Substitutions in an antibody Fv against an archaeal alkyl sulfatase C-terminal domain protein

The target was the alkyl sulfatase C-terminal domain-containing protein from a Euryarchaeota archaeon.

Target sequence (residues cited without a prefix): MEIGEELRRTIEKFVGEVNNNERVQKLIRKWSSVVNIWGRDIDEGYILEVQNGKVISVRKAASKDDATVKVIGDTATLIRMFNGKEKIAHLYLDGVIETYGSERDQIVLDAIARLLWS

Starting Fv (heavy chain H: and light chain L:, each numbered sequentially): VH: QVQLQESGPGLVKPSETLSLTCTVSGYFNWEFQILGWIRQPPGKGLEWIGSITGFEDTYYNPSLKTRVTISVDTSKNQFSLKLSSVTAADTAVYYCARLRPGRRPEGRPRVSAIIIWGQGTMVTVSS VL: QSALTQPPSASGSPGQSVTISCTGTSSDIGGYDYVSWYQQHPGKAPKLMIYEVSKRPSGVPDRFSGSKSGNTASLTVSGLQAEDEADYYCSSDDDSSVLVFGGGTKLTVL

The two are predicted to dock like this:
């Protein structure tokens, strides 16, 4: 099984958890964003389109720059992160992942992770 | 969206300790912060002093390391600078700042940029 | 000293392009892609214009661009405007000093 397919499945599972968790939905109900989650080692990524707290679309990204808000890392790291196995702040401060665009979106993603996996 | 504001005495006597506080406001999470101090003597260039992370790791300019302490008080949304044994050479505008990380494959964390600057506060060291 | 070397001044007429150089060593500019550039108007705090060699933060006009070759980074300001008159500082992560700055370049718009 290719790691890119595992990333896709991980992201889809995460999206399902976000859309179906009442506490997450209350927290993020006014949040709208377009976020590219990009595996730099495989040059593949997925765009999450979020409208008013709901992830309404997950599509394959055309490139690293397909959205101005980006979370970039090695695919194995992104898989662990979106399965709740990594603390996002540690990955960010150590430069293991790179984030671009919006610190607000990064904070919202961290808050989602805390509600889902704490 | 994060805002930074320096505060502290504008006049410090030689040999005493310069003490500044930076208040962090806006929407933020302390664990994502890399916060630092930079200074600029009047009419001169910029000098990095040091930084502290949200996990309280500190990194100091080697030329100042023996005199510098940077600390955090998350209950007050503040971080601070103490610079001991000051002389006239320490007269400068002092800026607090938010830094962006670089990659750290080995050793200390790297810094890729200073992304937010405070407004600066002038500190004069004089008798 | 570990400071990066910049020319002390640069100038150009409105609409022209000006390039400011910043030279370091293999322990900073040459070794890593963590060059940043700051614009400082008199009495004001510096403002980030370019980071990671060539990236622009949101709100910085695309007439500001950055590059590097070997141990030398460059900031190019095209389409010069009066408000571009300011001091410009380069900066880089450095192996031993953690973070270093250039001495600054005063850009005059003629």
């Amino acid at each position: 099984m290719e790691i890119g397919e595992e990333l896709r499945r991980t992201i889809e599972k995460f999206v399902g958890e976000v859309n179906n968790n009442e506490r997450v939905q209350k927290l993020i109900r006014k949040w709208s964003s377009v976020v590219n989650i990009w595996g730099r080692d495989i040059d593949e990524g997925y765009i999450l389109e979020v409208q008013n707290g709901k992830v309404i679309s997950v599509r394959k990204a055309a490139s690293k720059d397909d959205a101005t808000v980006k979370v970039i890392g090695d695919t194995a790291t992104l898989i662990r992160m979106f399965n709740g196995k990594e603390k996002i702040a540690h990955l960010y401060l150590d430069g293991v992942i790179e984030t671009y665009g919006s610190e607000r979106d990064q904070i919202v993603l961290d808050a989602i992770a805390r509600l889902l996996w704490s | 969206q994060v805002q930074l504001q320096e505060s502290g005495p504008g006049l410090v006597k030689p040999s005493e300790t310069l003490s500044l506080t930076c208040t962090v406001s806006g929407y933020f999470n302390w664990e994502f912060q890399i916060l630092g101090w930079i200074r600029q003597p009047p009419g001169k260039g910029l000098e990095w002093i040091g930084s502290i992370t949200g996990f309280e790791d500190t990194y100091y300019n080697p030329s100042l390391k023996t005199r510098v302490t940077i600390s955090v008080d998350t209950s007050k949304n503040q971080f601070s600078l103490k610079l001991s044994s000051v002389t006239a050479a320490d007269t400068a505008v002092y800026y607090c700042a938010r830094l962006r990380p670089g990659r750290r494959p080995e050793g200390r964390p790297r810094v890729s940029a200073i992304i937010i600057w405070g407004q600066g506060t002038m500190v004069t060291v004089s008798s | 000293q570990s400071a990066l070397t910049q020319p002390p001044s640069a100038s150009g007429s409105p609409g022209q392009s000006v390039t400011i150089s910043c030279t370091g060593t293999s322990s900073d500019i040459g070794g890593y892609d963590y060059v940043s550039w700051y614009q400082q108007h008199p009495g004001k705090a510096p403002k980030l214009m370019i980071y990671e060699v060539s990236k622009r933060p949101s709100g910085v006009p695309d007439r500001f661009s950055g590059s590097k070759s070997g141990n030398t980074a460059s900031l190019t300001v095209s389409g010069l405007q009066a408000e571009d008159e300011a001091d410009y500082y380069c900066s880089s992560d450095d192996d031993s000093s953690v973070l270093v700055f250039g001495g600054g370049t005063k850009l005059t718009v003629l």

All structures and changes in binding described here were predicted, and none was measured.

Design 1. H:Pro101Ile replaced a CDR-H3 proline that packed against the target's helical residues Tyr92 and Leu93. Predicted affinity was much lower, and the starting Fv remained the incumbent. The variant could not be placed reliably on the target. Isoleucine is hydrophobic enough for this patch, so the likelier problem was its extra bulk or the loss of proline's restraint on the loop.

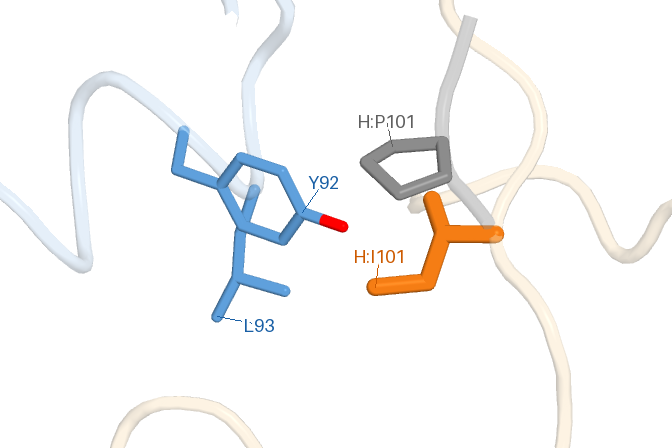
H:Pro101Ile beside Tyr92 and Leu93, with the old side chain in gray, the new one in orange and target residues in blue. In every panel, a dashed line is a polar contact in that particular model; the description keeps to bonds found in a majority of the models.

Design 2. H:Tyr27Ile/H:Pro101Met changed the same proline together with a CDR-H1 tyrosine that lay against Ile107. The pair gave far lower predicted affinity and was dropped. With no dependable model of the complex, the blame could not be divided, although a flexible methionine would also have released the backbone restraint at H:101.

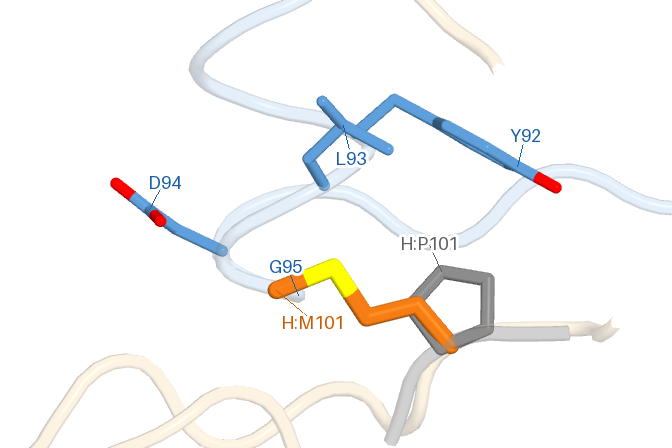
H:Pro101Met laid onto the earlier design's pose, with target Tyr92, Leu93, Asp94 and Gly95.

Design 3. H:Pro101Val put a side chain close to proline's size against Tyr92 and Leu93. Again predicted affinity was much lower, and the proline stayed. No convincing binding mode emerged. Since even valine did not serve, bulk alone seemed a poor explanation, and the ring itself probably held CDR-H3 in a shape that fitted the helix.

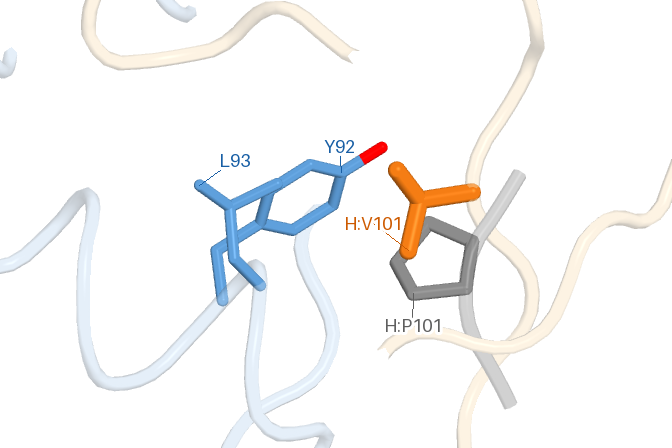
H:Pro101Val with target Tyr92 and Leu93.

Design 4. H:Arg100Phe/L:Tyr51Met altered two neighbours of the target's Tyr100. The CDR-H3 arginine packed on that ring and hydrogen-bonded to the backbone of Thr99, whereas the framework tyrosine only grazed the ring. The incumbent held, as predicted affinity came out far lower. The variant's position on the target was uncertain. Phenylalanine has no side-chain donor for the Thr99 backbone, a plausible cost, but the light-chain substitution may have contributed.

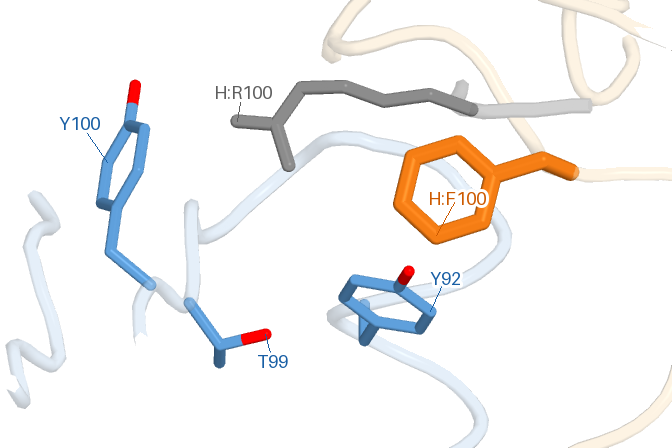
H:Arg100Phe with target Tyr92, Thr99 and Tyr100.

Design 5. H:Arg98Asn shortened a CDR-H3 residue that made a salt bridge with Glu103 and a hydrogen bond to Tyr92. This substitution left predicted affinity much lower and was discarded. There was no trustworthy complex to inspect, but asparagine is neutral and probably too short to reach either partner.

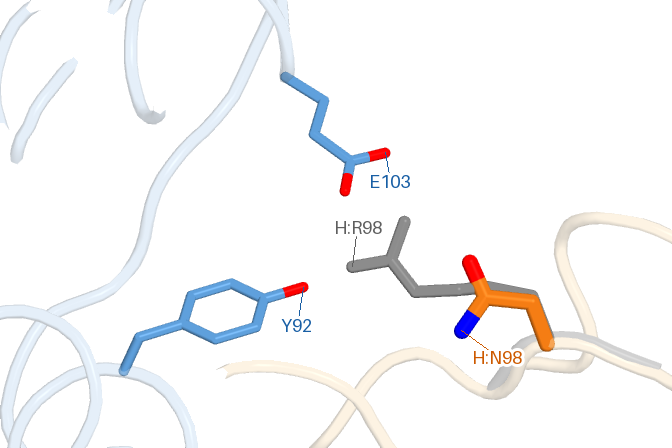
H:Arg98Asn laid onto the earlier design's pose, with target Tyr92 and Glu103.

Design 6. H:Tyr27Gly/L:Tyr51Phe removed the side chain resting on Ile107 and took the hydroxyl off the tyrosine that brushed Tyr100. Predicted affinity was essentially unchanged, so the incumbent was kept. The glycine made only marginal contact with Ile107, while L:Phe51 now packed on Tyr100. H:Arg103 also lost its packing and salt bridge with Glu98. Gains and losses may have cancelled, or none of these contacts mattered greatly.

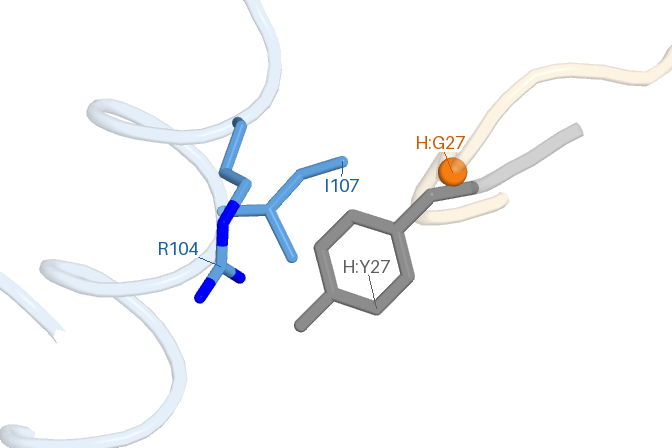
H:Tyr27Gly with target Arg104 and Ile107.

Design 7. H:Tyr27Arg/H:Phe55Gly exchanged the tyrosine on Ile107 and stripped away a CDR-H2 phenylalanine that covered Lys87, Ala89, His90 and Leu93. Much lower predicted affinity ruled the pair out. The complex could not be modelled with confidence. Glycine would have left a broad patch uncovered, and arginine would have brought a charge next to a hydrophobic residue; either could have been responsible.

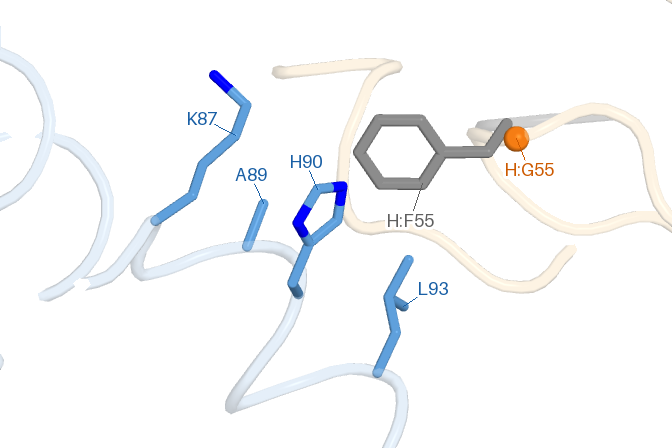
H:Phe55Gly laid onto the earlier design's pose, with target Lys87, Ala89, His90 and Leu93.

Design 8. H:Phe32Gln/H:Phe55Met replaced that same CDR-H2 ring along with one in CDR-H1, which packed against Ile88, Ala89, Tyr92, Gln106 and Asp110. Predicted affinity was higher, and this design became the incumbent. H:Gln32 kept the packing on Ala89 and Tyr92 and hydrogen-bonded to Asp110, while H:Met55 packed only on His90. Nearby, H:Tyr27 gained its own hydrogen bond to Asp110, and H:Glu31 lost its salt bridges to Lys87 and Arg114. In the light chain, L:Glu52 settled against Tyr100 and was no longer close to the like-charged Glu98. An amide plausibly suited the Asp110 carboxylate better than a phenyl ring had, though neither substitution was tested alone.

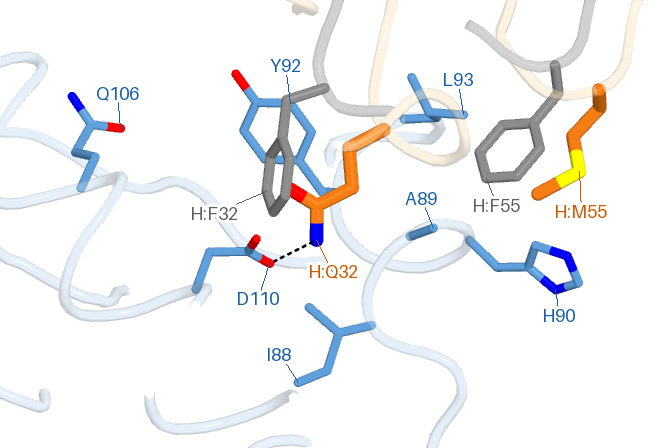
H:Phe32Gln/H:Phe55Met with target Ile88, Ala89, His90, Tyr92, Leu93, Gln106 and Asp110.

Design 9. L:Lys55Met removed the charge from a CDR-L2 residue that, in the new incumbent, packed on Tyr100. The result was a far lower predicted affinity, and the lysine stayed. No reliable placement was found. Methionine should be able to lie against an aromatic ring much as lysine does, so the known contact did not explain the loss.

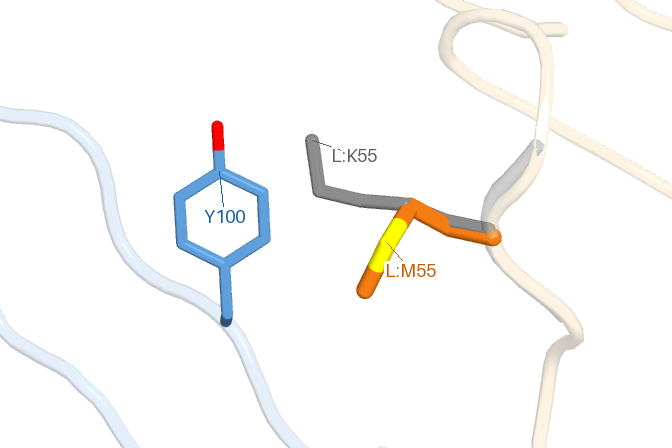
L:Lys55Met laid onto the earlier design's pose, with target Tyr100.

Design 10. H:Arg98Asn was tried on the current incumbent, where the arginine's contact was the salt bridge to Glu103. As before, predicted affinity was much lower and the arginine was retained. The binding mode was again unresolved. The same result in two backgrounds suggested a need for a long, basic side chain here, whether to meet Glu103 or to support the base of the loop.

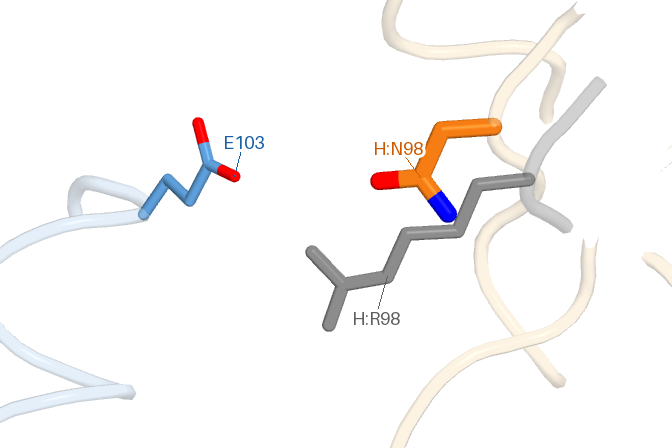
H:Arg98Asn with target Glu103.

Design 11. H:Gly54Leu/H:Arg100Ser added a side chain to a CDR-H2 glycine at the fringe of Leu93 and cut back the arginine that engaged the Thr99 backbone and Tyr100. Predicted affinity fell far below the incumbent's, and neither substitution was kept. The model gave no credible complex. Serine was probably too short to reproduce the arginine's contacts, but leucine might equally have crowded or distorted CDR-H2.

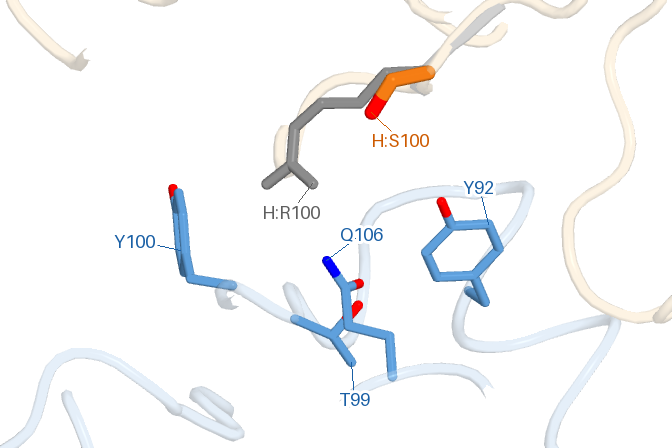
H:Arg100Ser laid onto the earlier design's pose, with target Tyr92, Thr99, Tyr100 and Gln106.

Design 12. H:Pro109His/L:Lys55Met combined a substitution at a CDR-H3 proline that had no consistent target contact with replacement of the lysine on Tyr100. Together they gave higher predicted affinity, and both passed into the new incumbent. L:Met55 packed on Tyr100, and H:His109 still had no stable partner. The histidine was the only difference from design 9, so it evidently mattered in the presence of the methionine. The contacts did not show why; an effect on the shape of CDR-H3 was one possibility.

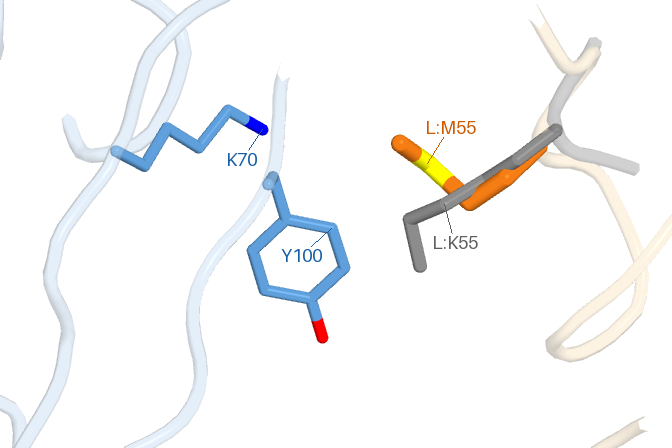
L:Lys55Met with target Lys70 and Tyr100.

Design 13. H:Thr53Val swapped a hydroxyl for a methyl on a CDR-H2 residue that scarcely reached Leu93. With predicted affinity higher, this design took over as incumbent. The valine packed properly on Leu93, probably because it offered a wholly nonpolar surface of nearly the same shape. H:Asn29 also came to rest on Arg114, and H:His109 hydrogen-bonded to Asp94. H:Met55 left His90 and the H:Arg98 salt bridge to Glu103 was lost, so that bridge alone could not account for the importance of the arginine.

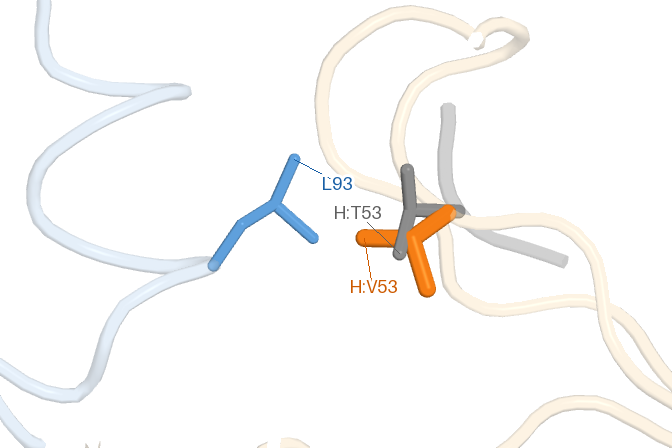
H:Thr53Val with target Leu93.

Design 14. H:Val53Phe/H:Arg103Ile enlarged the valine on Leu93 and replaced a CDR-H3 arginine that packed on the loop residues Arg40 and Gly95, despite sharing the charge of Arg40. Predicted affinity was far lower, and the incumbent stood. H:Phe53 hardly touched Leu93, and H:Ile103 only skimmed Asp94 and Gly95. H:His109 lost packing on Leu93, and H:Val2 lost a backbone hydrogen bond to Glu103. H:Asn29 gained contact with Asp110 and the H:Arg98 salt bridge returned, but these did not compensate. The ring may have been too large for the site, or the arginine's packing may have outweighed its charge repulsion.

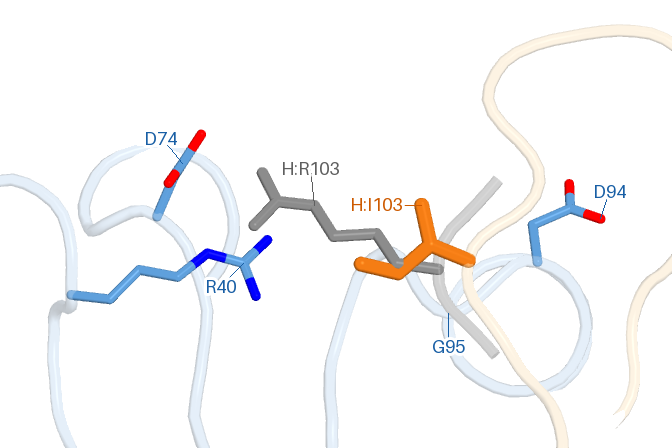
H:Arg103Ile with target Arg40, Asp74, Asp94 and Gly95.

Design 15. H:Pro105Arg changed another CDR-H3 proline that had no persistent contact with the target. Predicted affinity was higher, making this the incumbent. The arginine found no lasting partner either, but H:Arg98 regained its salt bridge to Glu103, and L:Glu52 was clear of Glu98, which it had again been close to. The benefit was presumably indirect, through loop conformation or added positive charge near an acidic surface.

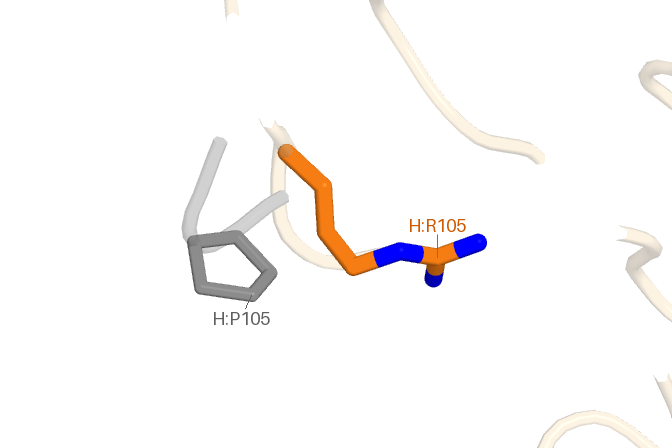
H:Pro105Arg, with no target residue close enough to be drawn.

Design 15 was the best overall, with a confidently modelled interface and a predicted affinity far higher than that of the starting Fv. It carried H:Phe32Gln/H:Thr53Val/H:Phe55Met/H:Pro105Arg/H:Pro109His/L:Lys55Met.

Final sequence: VH: QVQLQESGPGLVKPSETLSLTCTVSGYFNWEQQILGWIRQPPGKGLEWIGSIVGMEDTYYNPSLKTRVTISVDTSKNQFSLKLSSVTAADTAVYYCARLRPGRRREGRHRVSAIIIWGQGTMVTVSS VL: QSALTQPPSASGSPGQSVTISCTGTSSDIGGYDYVSWYQQHPGKAPKLMIYEVSMRPSGVPDRFSGSKSGNTASLTVSGLQAEDEADYYCSSDDDSSVLVFGGGTKLTVL

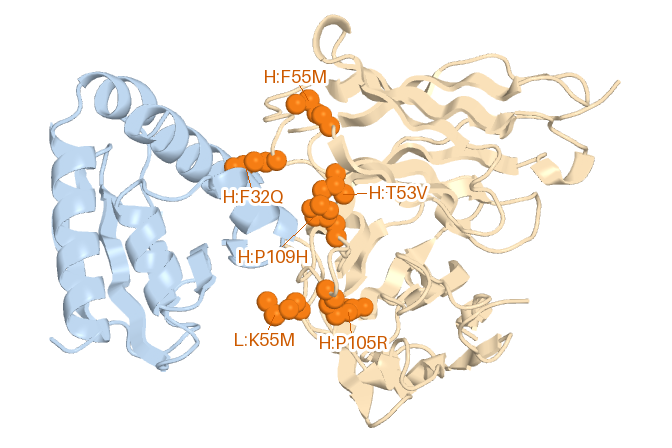
The whole final complex, with the target in pale blue, the binder in pale orange and side chains that differ from the start as orange spheres.

Against this target, the predictions favored compact nonpolar side chains on the helical patch at Tyr92 and Leu93: proline at H:101 and valine at H:53, with H:Ile34 alongside. The surrounding acidic residues were met by donors and positive charges. In the final model, H:Gln32 and H:Tyr27 hydrogen-bonded to Asp110, H:Arg98 paired with Glu103, and H:Arg104 and H:His109 engaged Asp94. On the strand, H:Arg100 supplied the reach to bond to the Thr99 backbone while packing on Tyr100, a ring also contacted by L:Tyr51, L:Glu52 and L:Met55.

The predictions argued most clearly against replacing H:Pro101 with another hydrophobic residue or shortening H:Arg98 to asparagine. Losing H:Arg100 or H:Arg103, glycine at H:55 and a bulky residue at H:53 or H:54 also looked unfavorable, though only in paired substitutions. Methionine at L:55 was favored only in the company of H:His109. The prolines at H:105 and H:109, which made no steady contact with the target, were the ones that could be exchanged in designs of higher predicted affinity.